# Designing a minibinder against bacterial archease

The binder covers a surface of bacterial archease made of a helix, nearby strands and several loops, where exposed tyrosines lie among acidic side chains. The binder is a 91-residue miniprotein that meets this surface with its third and fourth helices.

Target sequence: MCGVGIRVHSWIAFVNKNSRKFVVVEHTADIGLTAYGKTLNELFENSAYGMFSQITDIEKVKPKDKVEVQVEGYDKESLLVNWLNELIYFLTTKKMLFSQFKIKKIRDNSLSAEIRGQKIDCKKHLCHLEIKAATYHNLKISKTKEGYQTTIIFDV

Starting binder: MSFYELLKKSDNPNAQIAAALYAEYKKSGGDEEAVFEIVEENYLDNKKAIQNAAVAEYKKYQHLISREDSRLADRFFAALAQVPHYAKEKQ

A model of the two together, with the target as the first chain:
Amino acid sequence: MCGVGIRVHSWIAFVNKNSRKFVVVEHTADIGLTAYGKTLNELFENSAYGMFSQITDIEKVKPKDKVEVQVEGYDKESLLVNWLNELIYFLTTKKMLFSQFKIKKIRDNSLSAEIRGQKIDCKKHLCHLEIKAATYHNLKISKTKEGYQTTIIFDV
Amino acid sequence: MSFYELLKKSDNPNAQIAAALYAEYKKSGGDEEAVFEIVEENYLDNKKAIQNAAVAEYKKYQHLISREDSRLADRFFAALAQVPHYAKEKQ
């Protein structure tokens, strides 16, 4: 018998050969994801991948152009929010979509990363969702036996 | 309680600065450039400390803040994080 409480639906589960990257969740009128990673780097990478998978058909985004980013935060959660909002900045202001995310290092609530994507091509790329910001709504990065996980709610 | 009032009550001087910035952001209807100009002219050297203080207060007390104010606060945090891009573009 399943529980009667509030259910979080996951319409898309993305699984790589080694671990689950993210699961889409709904929360009120907003959209989010639960991201997983064996390391903190992977958690950040999979969070970015999951976010862009909700924005567009990420398989159609070619990783041709490289962008280097540096992001700072107060703690792990604010670092994650600032990381995701940096990517939203490039989408909204530089009109770029990304499909590869490589965290080079996370140290002292700071990160450096290499991201790869391309300028939006209106004939190839269909953006299904506008994300205005990643939010702090009940945001907590948890350690489990299998690694890290977090649920991120987006302002859409 | 409003996020502005929360920030104003903080003992942290950087949260007090964040309160003023948030008030301008809200008054402008969420205009990021209003925040960018003030921070670039007056607070560029301590922008990180201002953002950190505001986020710390928000995370500690977010359940006391209305949903409408929470949405605006999250957009405000995104705007603060983007100040380095704004400053770089004006070079």

All structures and outcomes here come from computer predictions, and none was measured. Each variant is compared with the parent sequence, meaning the best design up to that point.

## 1. R75W

Binder Arg75, in helix 4, forms a salt bridge with target Asp155 but also lies against the like-charged Lys132. What does R75W do?

The variant ranks worse. Tryptophan touches both target residues and hydrogen-bonds to Asp155, while binder Gln62 loses its hydrogen bond to the backbone of target Tyr136. The salt bridge appears to be worth more than relief from the repulsion.

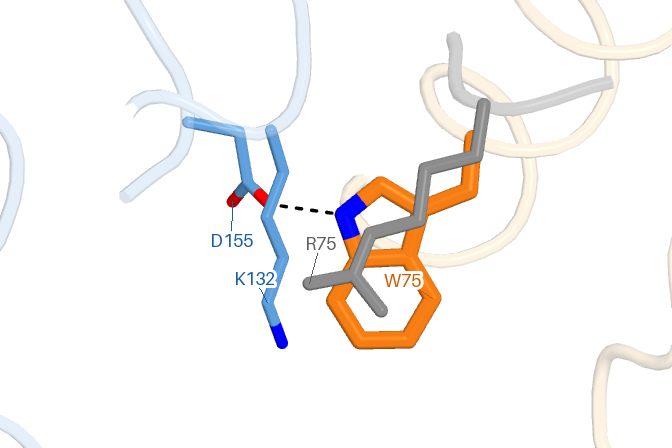
R75W with target Lys132 and Asp155; in all close-ups the old side chain is gray, the new one orange and the target's residues blue. Throughout, dashed lines are the polar contacts of just the one model drawn; only those that persist from model to model count as bonds in the text.

## 2. A78N

Binder Ala78, in helix 4, rests against target Asn85. How does A78N fare?

It is expected to hurt. Asparagine still touches Asn85 but gains no hydrogen bond, so it may be crowding a polar group into a spot that offers no compensation.

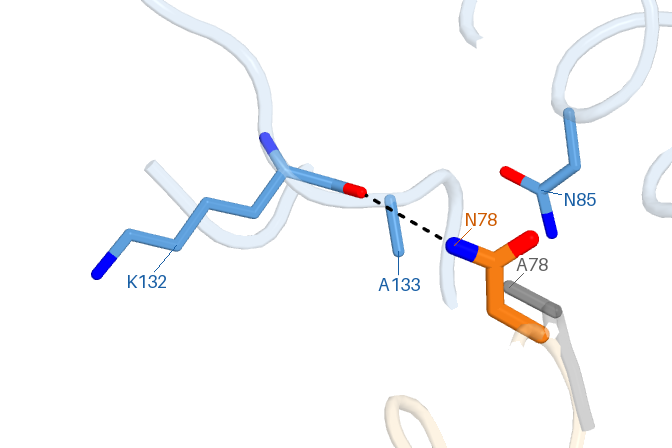
A78N with target Asn85, Lys132 and Ala133.

## 3. D74E

Binder Asp74, in helix 4, touches target Thr135 and hydrogen-bonds to the backbone of Tyr136. What follows when D74E lengthens it by one carbon?

The mutation is predicted to impair binding. Glutamate cannot be placed reliably, so its contacts are unknown. Perhaps the backbone hydrogen bond needs a shorter side chain.

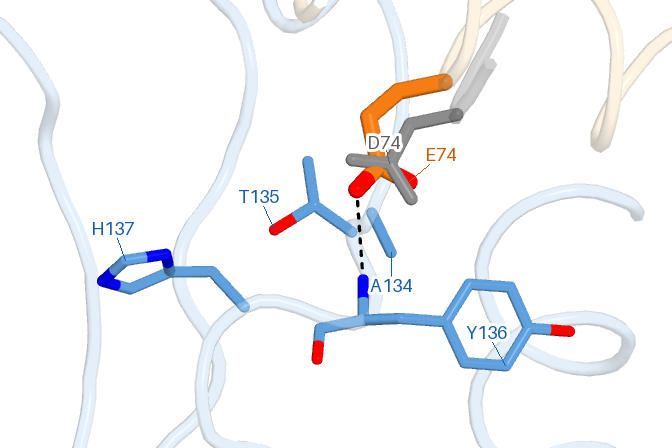
D74E with target Ala134, Thr135, Tyr136 and His137.

## 4. R75Y

How does R75Y compare with the binder's arginine, which pairs with target Asp155 beside Lys132?

This is a predicted loss. Tyrosine contacts Lys132, Ala133 and Asp155 and hydrogen-bonds to the last, while binder Gln62 again lets go of the Tyr136 backbone. As with tryptophan, a neutral hydrogen bond seems a poor substitute for the charge pair.

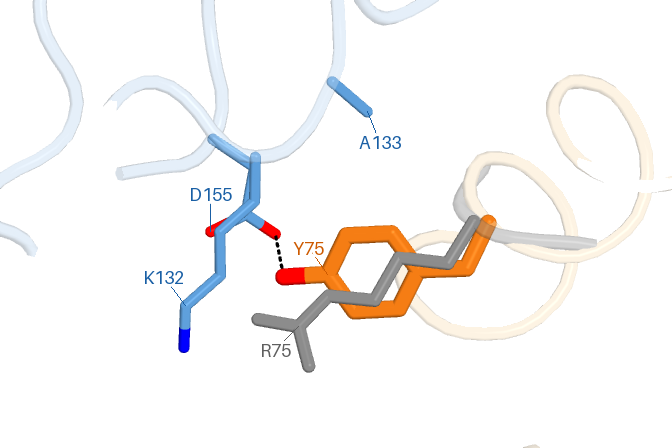
R75Y with target Lys132, Ala133 and Asp155.

## 5. Q82W

Binder Gln82, in helix 4, lies against Tyr89 of the target helix. What is the effect of Q82W?

The variant ranks far better and becomes the parent sequence. Tryptophan covers Ile88 as well as Tyr89 and hydrogen-bonds to the backbone of Asn85. Elsewhere, binder Arg75 settles against target Asp155. The indole probably suits this patch because it buries hydrophobic surface while its NH finds a partner.

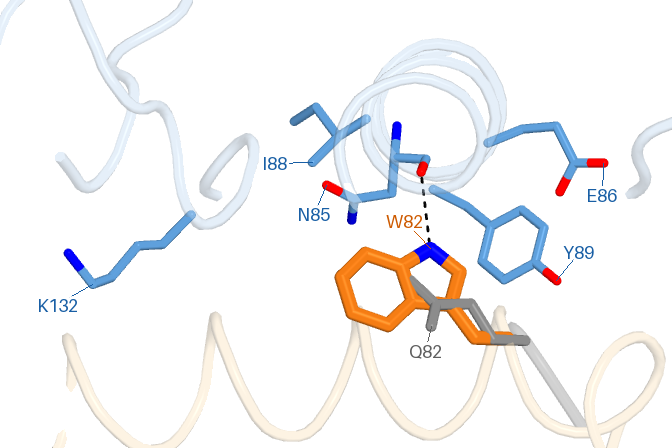
Q82W with target Asn85, Glu86, Ile88, Tyr89 and Lys132.

## 6. R71Y

Binder Arg71, in helix 4, makes salt bridges with target Asp30 and Asp155. What happens with R71Y?

The change is predicted to destabilize the complex. Tyrosine hydrogen-bonds to Asp30 and touches Asp155, but the salt bridges are gone. These neighboring carboxylates likely call for a positive charge.

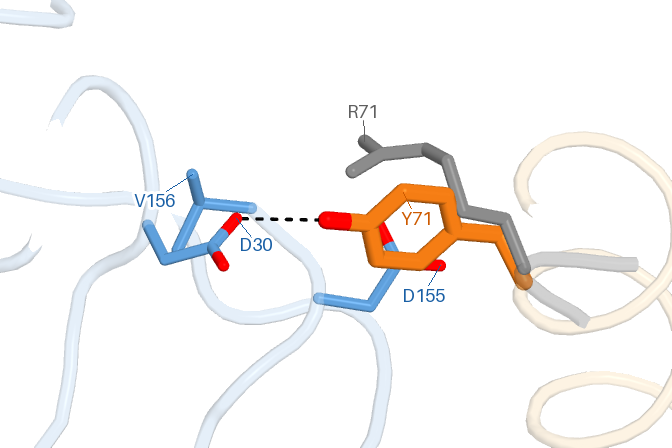
R71Y with target Asp30, Asp155 and Val156.

## 7. K59R

Binder Lys59, in helix 3, forms salt bridges with target Asp75 and Glu77 and leans on Tyr136. Does K59R make a difference?

It is predicted to improve binding and is carried forward. Arginine keeps those interactions, adds a hydrogen bond to target Tyr74 and fits more closely against Glu77. Its broad guanidinium group can plausibly serve more partners at once than lysine's amine.

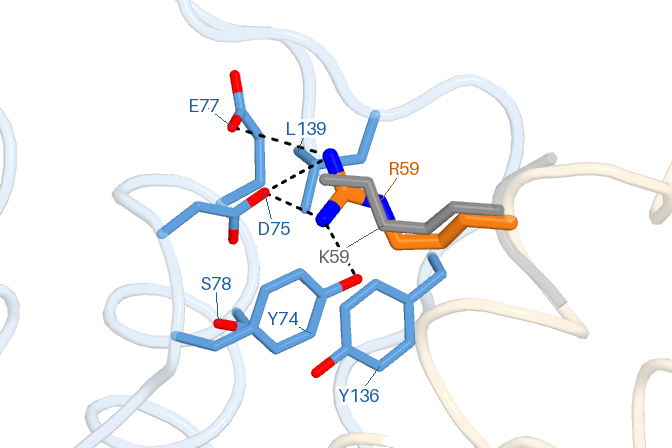
K59R with target Tyr74, Asp75, Glu77, Ser78, Tyr136 and Leu139.

## 8. F77L

Binder Phe77, in helix 4, sits against target Tyr136. How does F77L rank?

It ranks worse, although leucine still reaches Tyr136. Binder Gln62 gains contact with Tyr136 and Trp82 with Asn85, but the hydrogen bonds from Arg59 to target Tyr74 and from Gln62 to the Asn138 backbone disappear. The aromatic ring may help hold the surrounding interface in register.

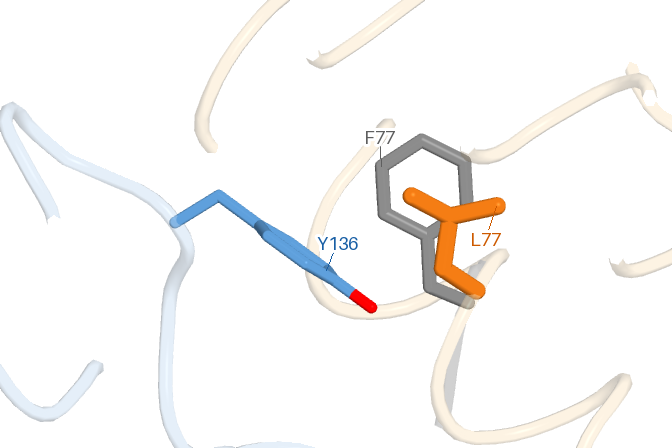
F77L with target Tyr136.

## 9. A78I

What does A78I do to the binder's small alanine beside target Asn85?

The result is a predicted loss. Isoleucine reaches Asn85, Ile88 and Ala133, but binder Asp74 loses its hydrogen bond to the Tyr136 backbone and Arg75 fits less closely against Asp155. Together with the asparagine variant, this suggests that bulk here interferes with the seating of helix 4.

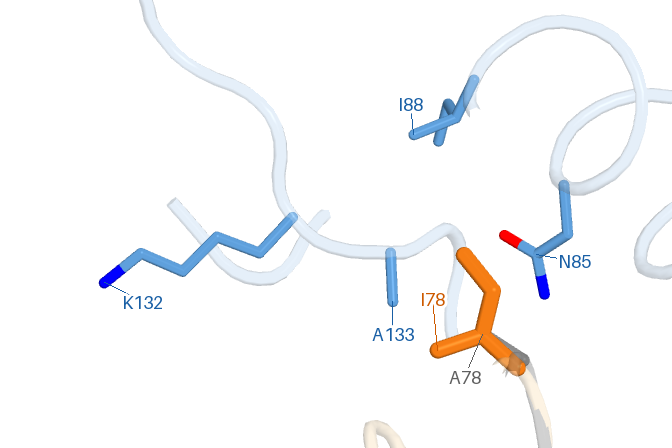
A78I with target Asn85, Ile88, Lys132 and Ala133.

## 10. W82S

Binder Trp82 covers target Ile88 and Tyr89 and hydrogen-bonds to the Asn85 backbone. What comes of W82S?

The variant ranks far worse. Serine only grazes Tyr89. Hydrogen bonds also vanish between binder Gln51 and target Asn82, and between binder Gln62 and the backbone of Tyr136 and Asn138. The large ring seems to anchor the interface well beyond its own patch.

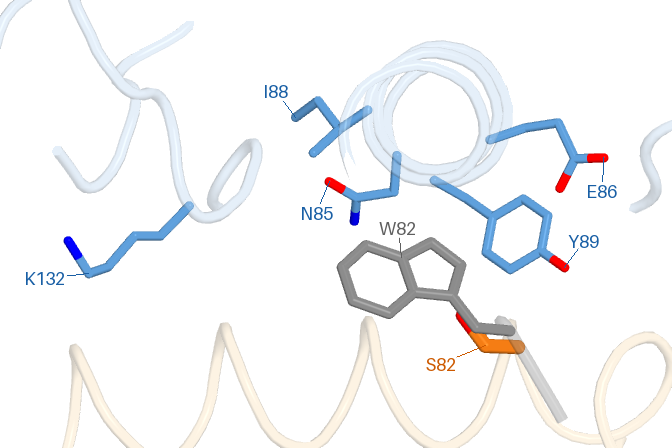
W82S with target Asn85, Glu86, Ile88, Tyr89 and Lys132.

## 11. E89L

Binder Glu89, late in helix 4, hydrogen-bonds to target Tyr89 and forms a salt bridge with Lys94. What should we expect from E89L?

The mutation is expected to hurt. Leucine makes no lasting contact with the target, so it apparently gives up the polar interactions for nothing in return.

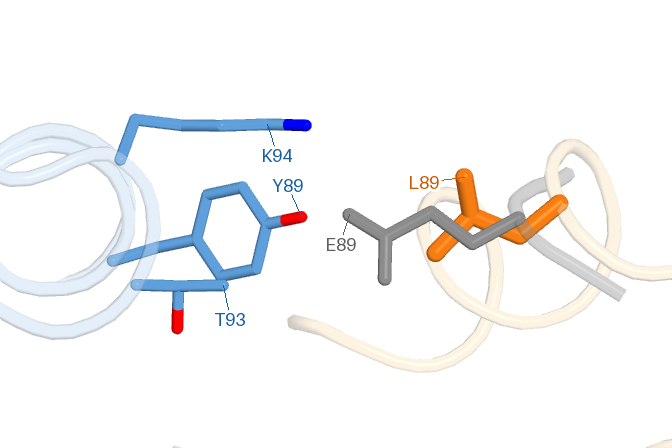
E89L with target Tyr89, Thr93 and Lys94.

## 12. R75D

Binder Arg75 touches both target Lys132 and Asp155, forming a salt bridge with the latter. What happens when R75D reverses its charge?

Binding is predicted to be impaired. Aspartate makes no salt bridge with Lys132 and instead sits near the like-charged Asp155. Binder Gln62 also loses its hydrogen bonds to the target backbone. Every replacement so far points to Asp155 as the partner that matters here.

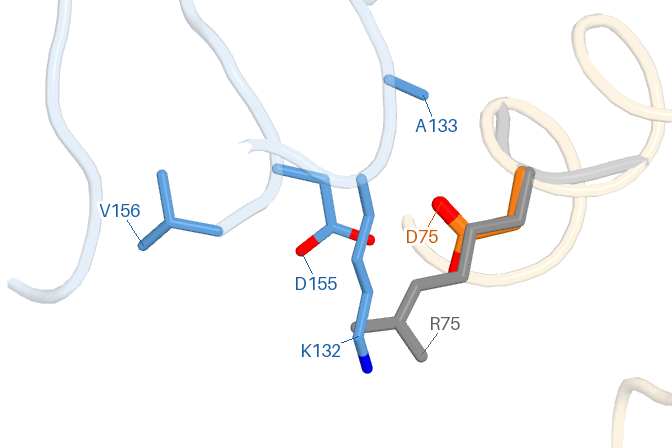
R75D with target Lys132, Ala133, Asp155 and Val156.

## 13. R59L

Binder Arg59 engages target Tyr74, Asp75, Glu77 and Tyr136. How does the complex respond to R59L?

The predicted loss is large. Leucine retains only the contact with Tyr136, and binder Arg75 loosens against Asp155. Lysine and arginine both pair with the acidic residues here, so positive charge is probably the main requirement.

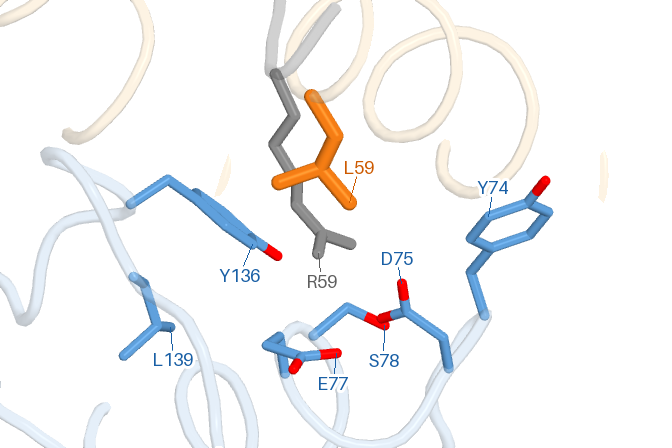
R59L with target Tyr74, Asp75, Glu77, Ser78, Tyr136 and Leu139.

## 14. D74N

Binder Asp74 touches target Thr135 and hydrogen-bonds to the Tyr136 backbone. What does D74N, which keeps the size but removes the charge, do?

It is predicted to stabilize the complex and enters the parent sequence. Asparagine makes the same contacts, and binder Lys48 loosens against target Glu72, so the contacts do not explain the gain. A neutral amide may be easier to bury against the loop, while staying shorter than glutamate.

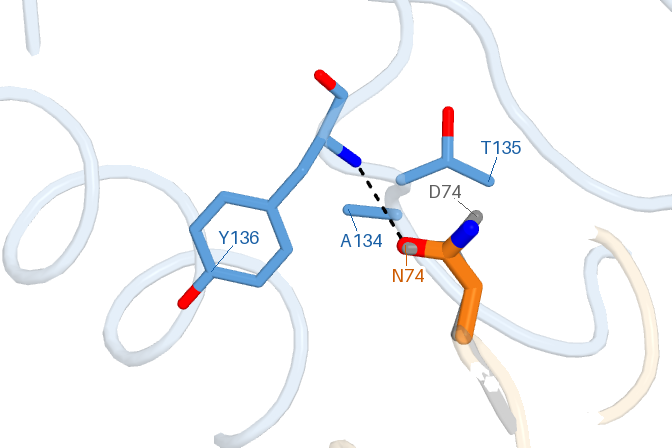
D74N with target Ala134, Thr135 and Tyr136.

## 15. K48N

Binder Lys48, in helix 3, forms a salt bridge with target Glu72. Does K48N matter?

The variant ranks about the same, and the parent sequence is kept. Asparagine hydrogen-bonds to Glu72, which suggests that a neutral polar contact suffices here.

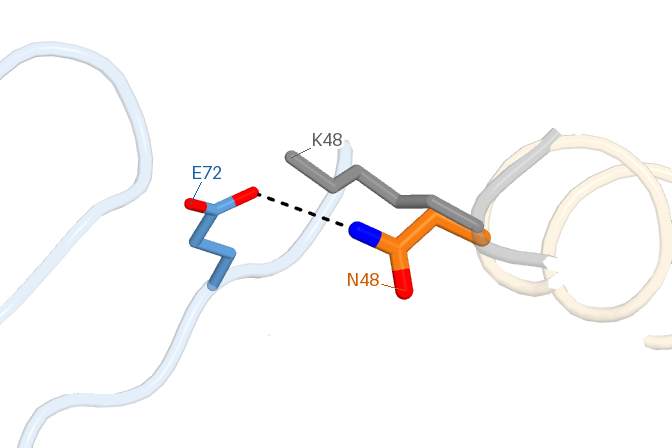
K48N with target Glu72.

## 16. R71K

Binder Arg71 pairs with target Asp30 and Asp155 and now also hydrogen-bonds to the Val156 backbone. How does R71K compare?

The prediction is essentially unchanged, so arginine stays. Lysine loses the backbone hydrogen bond but keeps the salt bridges and lies against Asp155. Set beside the tyrosine variant, this implies that charge matters more than shape at this position.

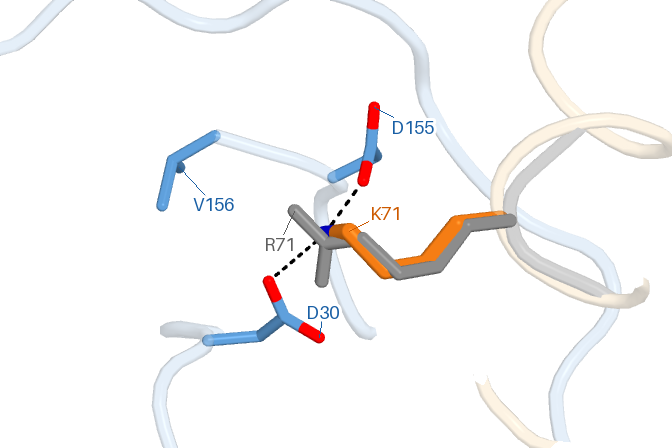
R71K with target Asp30, Asp155 and Val156.

## What this target wants from a binder

The best design is Q82W+K59R+D74N. It ranks far better than the starting binder, and its interface is predicted with confidence.

Final binder: MSFYELLKKSDNPNAQIAAALYAEYKKSGGDEEAVFEIVEENYLDNKKAIQNAAVAEYRKYQHLISREDSRLANRFFAALAWVPHYAKEKQ

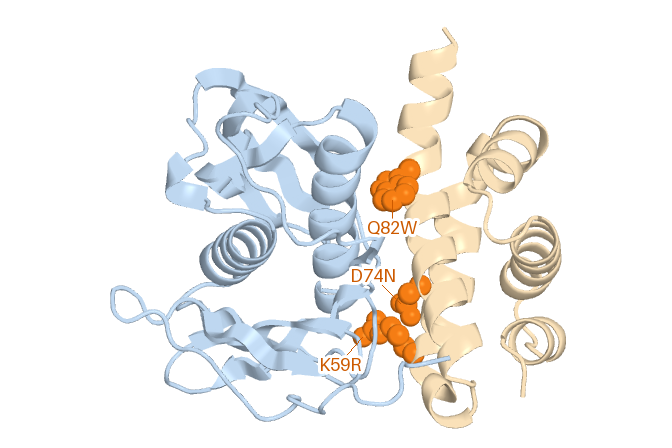
The whole final complex, with the target pale blue, the binder pale orange and the side chains that differ from the start as orange spheres.

The predictions favor a large aromatic anchor at binder position 82, where tryptophan covers target Ile88 and Tyr89. They also favor positive charges facing the target's acidic groups: arginine at 59 for Asp75 and Glu77, arginine or lysine at 71 for Asp30 and Asp155, and arginine at 75 for Asp155, despite the nearby Lys132.

Around target Tyr136, the preferred binder residues are phenylalanine at 77 and a short, neutral asparagine at 74. Binder Gln62 was never mutated, but its hydrogen bonds to this loop are lost in several lower-ranking variants. Position 78 does best as alanine, and 89 as a glutamate that reaches target Tyr89 and Lys94. Position 48 accepts lysine or asparagine.

The changes predicted to cost most are shrinking binder residue 82 to serine and replacing the charge at 59 with leucine. The predictions also argue against trading the salt bridges at 71, 75 or 89 for aromatic or aliphatic side chains, reversing the charge at 75, and adding length or bulk at 74 or 78.